# A minibinder against 2-(hydroxymethyl)glutarate dehydrogenase

The target, bacterial 2-(hydroxymethyl)glutarate dehydrogenase: MYRVGDEIGLGATVKIIHQLLAGVHIAAGAEAMALAARAGIPLDVMYDVVTHAAGNSWMFENRMRHVVDGDYTPKSAVDIFVKDLGLVADTAKALHFPLPLASTALNMFTSASNAGYGKEDDSAVIKIFTGIELPQKQELP

The starting binder, 86 residues long: GEEEMLADLRRSFGRNPAALRAVGRLLAEMYGFVSDNPEYLYIFILGSGIDDLEMMIAYFEESDEPNAAYIIRVLRRLLRRKRAAQ

Co-folded model of the target and the binder:
Amino acid sequence: MYRVGDEIGLGATVKIIHQLLAGVHIAAGAEAMALAARAGIPLDVMYDVVTHAAGNSWMFENRMRHVVDGDYTPKSAVDIFVKDLGLVADTAKALHFPLPLASTALNMFTSASNAGYGKEDDSAVIKIFTGIELPQKQELP
Amino acid sequence: GEEEMLADLRRSFGRNPAALRAVGRLLAEMYGFVSDNPEYLYIFILGSGIDDLEMMIAYFEESDEPNAAYIIRVLRRLLRRKRAAQ
């Protein structure tokens, strides 16, 4: 039986392990897209390449679409992943288990929250990268 | 316990599969959890903490979902059990 603060049982553990992957996939996708932007690759082109290749994931395809569209209206929020990856970290600490990828992702989402993006869509984690141009949402009449 | 909460979820959403599908759409949207297997959906719902349940309830309170009232009743029962177990 695993105990992590006030969350007990297999359902909570299954959920936070899923969120470990979801958070890491979003963070990795954001890093990849930020690098592409820095390199001068149009993000709609990069998105199309990745979503037709093995580097894809459901989280990349769903969340990086928001970046391509410049629409950070939250489907999920940066602060949800701060909370969920925090729970992953708490569980790992209780088990003396290392988190080389999840700890980096938590740091990225925490940085986005501290920069004021906590209530934006979780893809807003990409905004921690400086020196890049991101697509802007076009207002419709 | 956890077994009682799972049994309640199975019973409640077994009686109303459309409500489960609506919760499933929210789980995909909010958490990226995509499944059409009811048992996996129950496990994920059961694993939701107090803050998560409050967010899910708030979502359905403002939603046009036809089953919103039913879903809120089920989630509030789960929330009460989670609070009592603290």

The site on the target was largely helical. It offered nonpolar and aromatic surface at V14, H18, W58 and I80, with positive charges at K15, R63, K75 and K83. The binder met it mainly through helices 2, 3 and 4 and their connecting loops.

All structures and binding effects here are model predictions, and experiments might disagree. Each variant was built on the best design so far, called the reference, and compared with it. Substitutions always refer to the binder.

## The rim and the surface around target K15

The first variant combined E2A, F44Y and S48I. Binder E2 had rested on target G9, F44 on target K15 and H18, and S48 had hydrogen-bonded to K15. With these substitutions, recognition of the target was predicted to deteriorate sharply, and no reliable bound arrangement emerged. Isoleucine cannot replace serine's side-chain hydrogen bond, though any of the three changes could have been responsible.

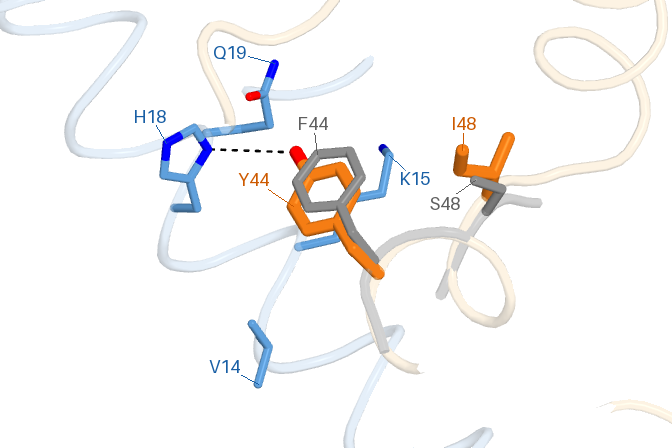
F44Y and S48I near target V14, K15, H18 and Q19, with old side chains gray, new ones orange and target residues blue. Dashes in these pictures mark polar contacts in a single prediction; only those that persist from model to model count as bonds in the text.

Next came Y31M with F44S. Y31, in helix 2, had lain against target K15, Q19 and I80, while F44 met K15 and H18 from helix 3. The pair made a much poorer predicted binder, whose placement was uncertain. Removing both rings probably left too little surface against this part of the target.

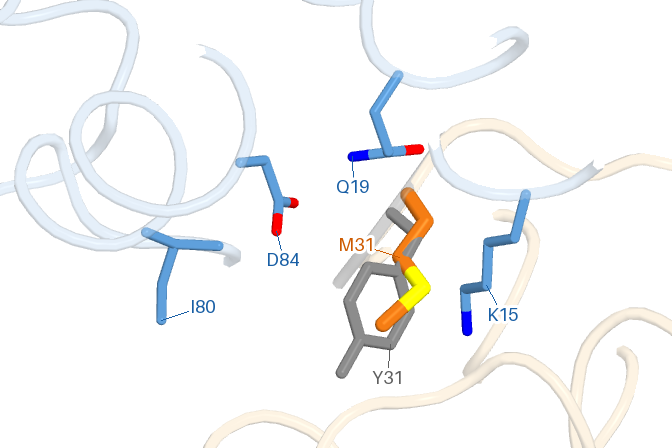
Y31M beside target K15, Q19, I80 and D84.

A28L, E29Y and G49V followed. A28 had grazed target W58 and R63, and G49 had grazed K15. E29 had formed a salt bridge with target K75 and a backbone hydrogen bond to R63. The modelled interaction became far weaker, with no dependable geometry. Lost charge pairing or crowding by the larger side chains could explain this.

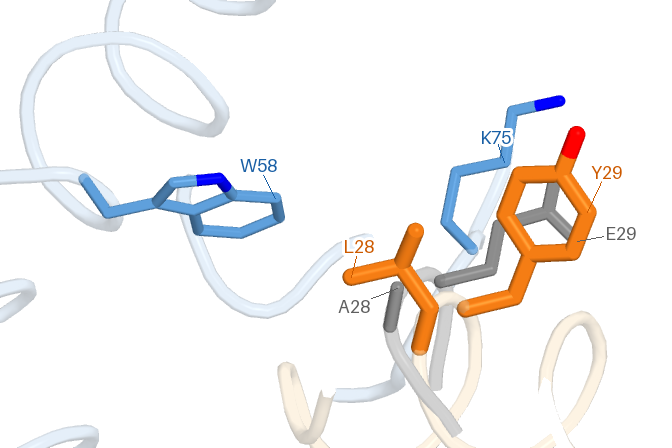
E29Y and A28L near target W58 and K75.

E2D alone shortened the helix 1 side chain that lay on target G9. Predicted binding was essentially unchanged, and the reference was kept. The aspartate only brushed target I8, G9 and L10, suggesting that close packing at this edge mattered little.

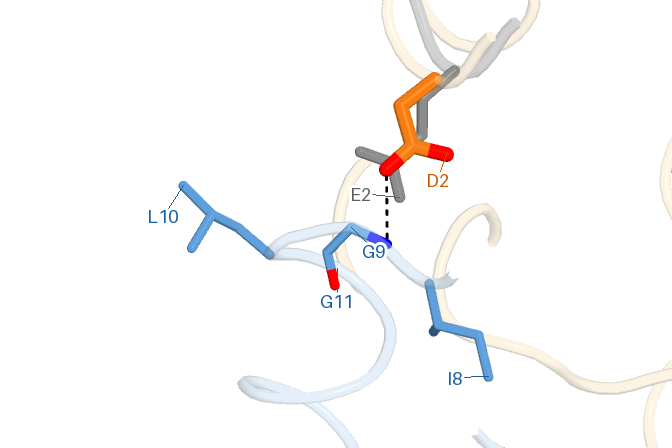
E2D beside target I8, G9, L10 and G11.

## The patches at target V14, H18 and W58

Y31H, V34L and I43A altered the residues lying against target K15, Q19 and I80 (Y31), W58 (V34) and V14 (I43). Predicted recognition fell steeply, and the binder had no well-defined position. Two side chains had shrunk and one had grown, so both gaps and crowding were possible.

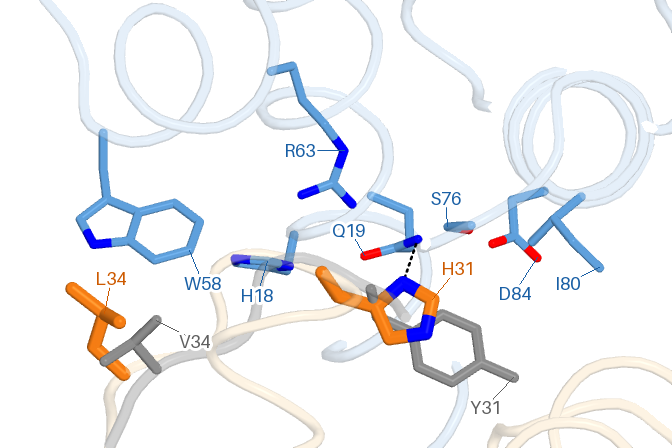
Y31H and V34L among target H18, Q19, W58, R63, S76, I80 and D84.

Another variant carried F33Q, D51Y and D52W. Loop residue F33 had packed against target H18. In helix 4, D51 had just reached target K83, and D52 had formed salt bridges with K15 and K83, despite the like charge of nearby D84. The variant was expected to bind far more poorly, and its docking was unresolved. Losing acidic partners for the lysines was one plausible cost, and losing the F33 ring another.

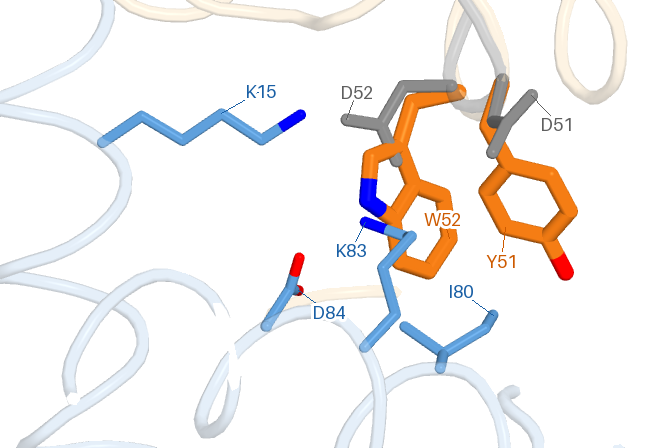
D52W and D51Y, laid onto the earlier design's pose, near target K15, I80, K83 and D84.

A28E, I43L and D51L changed a light contact with target W58 and R63, the packing on V14, and a light contact with K83, respectively. The computed interaction was weaker, and the binder shifted. E28 skimmed target W58, L43 skimmed G11, and L51 settled against D79 and I80.

Binder E2 and M55 gained contacts with target I8 and A77. However, M30 lost its backbone hydrogen bond to target S76, Y31 left I80, and F33 left H18. The new packing apparently did not repay these losses.

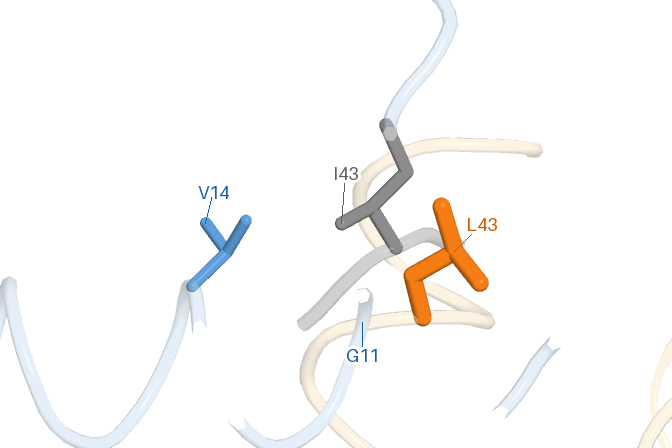
I43L near target G11 and V14.

## The rings facing target K15, H18 and Q19

E2D, Y31F and F44Q were tried together. E2 had touched target G9, Y31 had covered K15, Q19 and I80, and F44 had covered K15 and H18. The result was a decline in predicted binding. D2 brushed target E7 and I8, and F31 kept the tyrosine's partners, but Q44 retained only K15. The missing H18 contact was a likely cause, although the lost tyrosine hydroxyl could also have mattered.

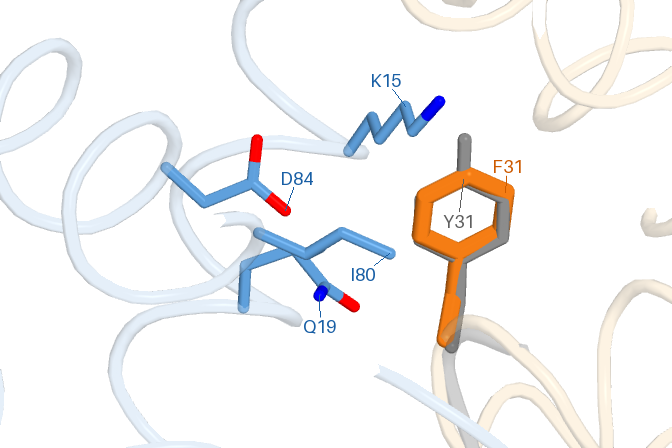
Y31F beside target K15, Q19, I80 and D84.

F33E alone put a carboxylate where a ring had met target H18. Recognition was predicted to worsen greatly, and no trustworthy complex resulted. This isolated change suggested that the position needed nonpolar packing, which a charged group that prefers water supplies poorly.

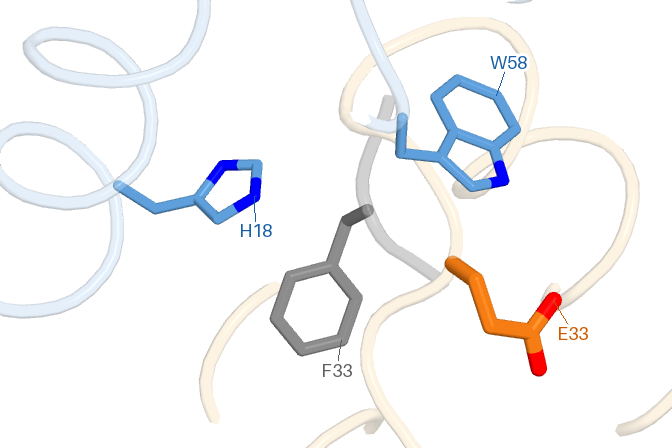
F33E, laid onto the earlier design's pose, near target H18 and W58.

F44L, also alone, replaced the ring against target K15 and H18. It made a far poorer predicted binder, with no settled orientation. Leucine is hydrophobic too, so shape probably mattered: a flat ring can lie along a lysine chain and against a histidine. Why the earlier variant with Q44 had suffered less was unclear.

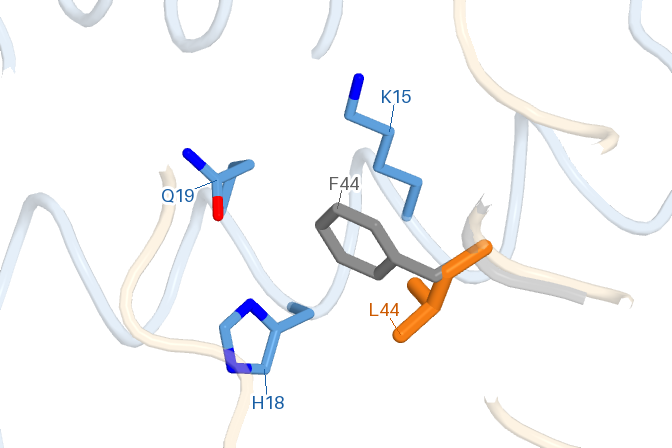
F44L beside target K15, H18 and Q19.

E2Q, Y31L and F33Q changed the contact with target G9, the ring over K15, Q19 and I80, and the ring on H18. The modelled interaction was much weaker, and the binder could not be placed reliably. This agreed with a need for the F33 ring, without separating its role from that of Y31.

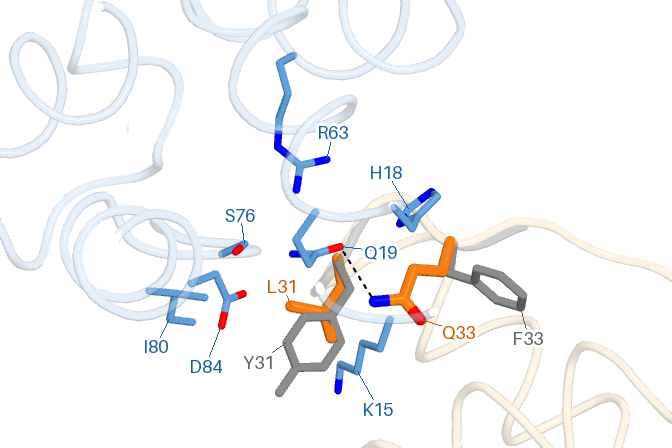
Y31L and F33Q among target K15, H18, Q19, R63, S76, I80 and D84.

Y31W alone enlarged the ring that lay against target K15, Q19 and I80. Predicted binding improved, and this variant became the reference. W31 packed against K15 and Q19, while binder M30 took over the contact with I80. Binder E2 moved from target G9 to E7 and I8. The broad indole may have filled the space better than tyrosine or the smaller replacements tried in combination.

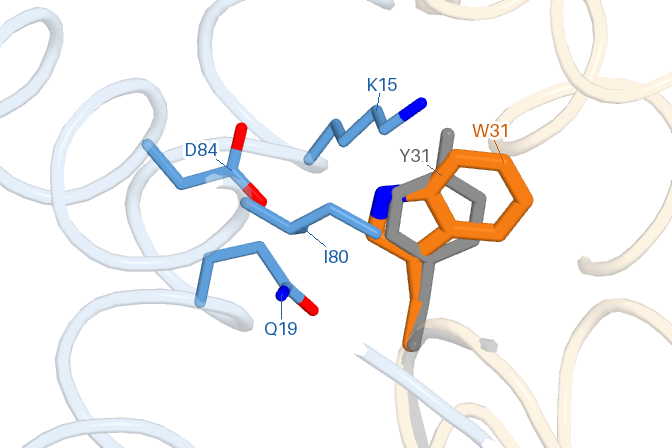
Y31W beside target K15, Q19, I80 and D84.

## The binder's loops and helix 2

V34A and S48Q changed the loop residues that packed on target W58 and hydrogen-bonded to target K15. Recognition was predicted to improve, and both were carried forward with W31. A34 still met W58, and Q48 both hydrogen-bonded to K15 and lay along it. Binder W31 lost its K15 contact, and E2 returned to target G9. Glutamine's longer reach may have helped, but the benefit could also have come from A34.

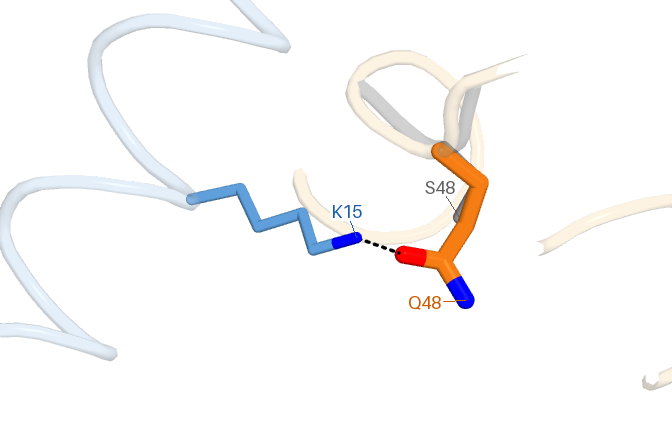
S48Q beside target K15.

A28R and M30N came next. A28 now packed against target W58, while M30 lay on I80 and made a backbone hydrogen bond to S76. The pair gave a much poorer predicted binder. R28 still met W58 and N30 kept the backbone bond, but the packing on I80 disappeared. Losing that nonpolar contact probably hurt, as might placing an arginine near target R63.

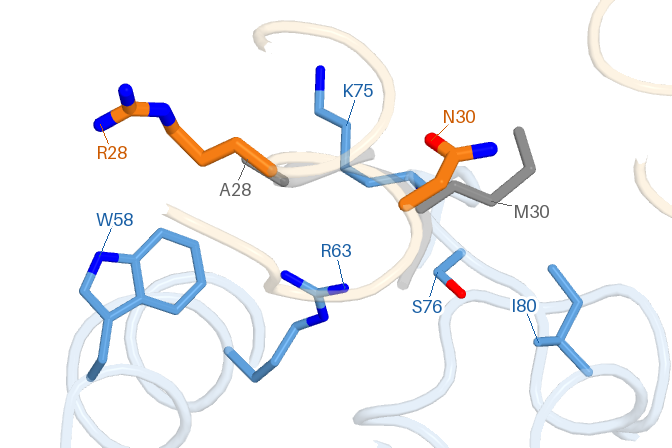
M30N and A28R among target W58, R63, K75, S76 and I80.

R15N, E29D and L46V were then combined. Binder R15, in helix 1, had no persistent target contact, and L46 had only grazed target G11. E29 had packed against target K75 and hydrogen-bonded through its backbone to R63. The computed interaction became stronger, and all three entered the reference. D29 kept both contacts, while neither N15 nor V46 steadily touched the target. These contacts did not explain the gain.

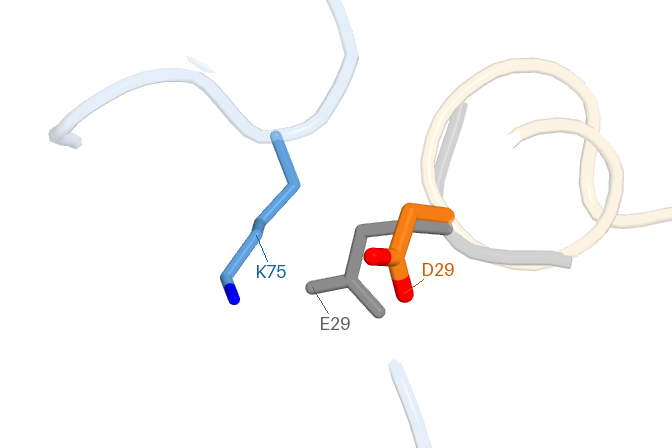
E29D beside target K75.

## The surface between target K15 and W58

G32V, F33Q and F44W were made together. G32 had lightly touched target H18, W58, M59 and R63, F33 had packed on H18, and F44 on K15 and H18. The outcome was a large decline in predicted binding, with no credible bound position. The F33 ring was again missing, and the added bulk at binder positions 32 and 44 may not have fitted.

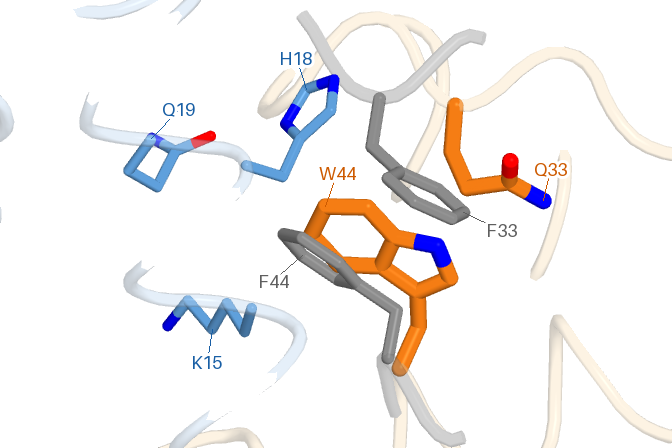
F44W and F33Q near target K15, H18 and Q19.

Q48W alone replaced the glutamine that packed against and hydrogen-bonded to target K15. Predicted recognition deteriorated sharply, leaving the binding geometry undetermined. Serine and glutamine can accept a hydrogen bond from lysine, whereas tryptophan and the isoleucine tried earlier lack such an oxygen. Tryptophan may also have been too bulky.

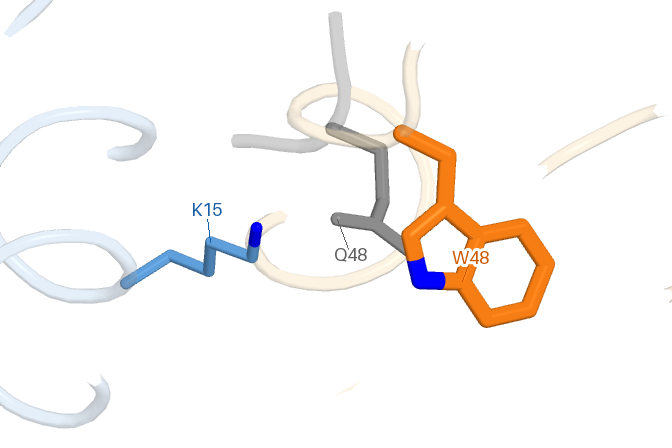
Q48W beside target K15.

## What the target wants from a binder

The best design carried R15N, E29D, Y31W, V34A, L46V and S48Q. It was predicted to bind far better than the start, with a confidently modelled interface. In it, W31 also made a backbone hydrogen bond to target Q19, and E2 hydrogen-bonded to the backbone of target L10 and G11.

Its sequence was: GEEEMLADLRRSFGNNPAALRAVGRLLADMWGFASDNPEYLYIFIVGQGIDDLEMMIAYFEESDEPNAAYIIRVLRRLLRRKRAAQ

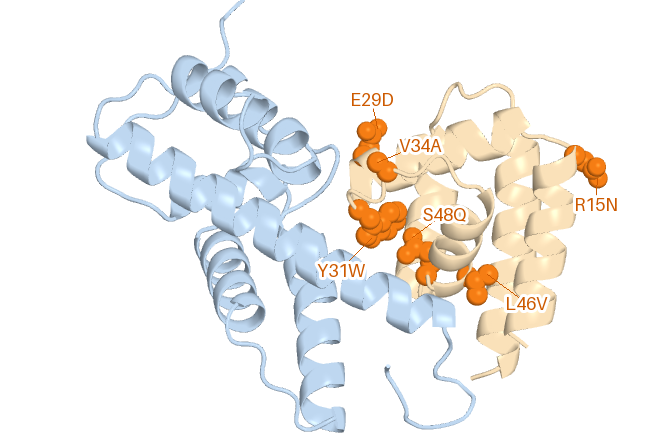
The final complex, with the target pale blue, the binder pale orange and side chains that differ from the start as orange spheres.

The predictions favored an aromatic center: binder F33 and F44 against target H18, and W31 against Q19. Around target K15, they favored the F44 ring beside a hydrogen-bond acceptor, Q48. Single substitutions supported these four positions most directly.

Evidence elsewhere came from combined changes or retained contacts. It favored acidic D52 between target K15 and K83, and acidic D29 near K75. Nonpolar M30 and M55 covered target I80, I43 covered V14, and small alanines at binder positions 28 and 34 met W58. Backbone hydrogen bonds from binder positions 29 and 30 reached target R63 and S76, while position 2 tolerated a shorter acid.

The predictions argued against a charge at binder position 33, replacing the phenylalanine at 44, or a bulky nonpolar residue at 48. Less directly, they argued against stripping the acids that faced the target's lysines or making position 30 polar.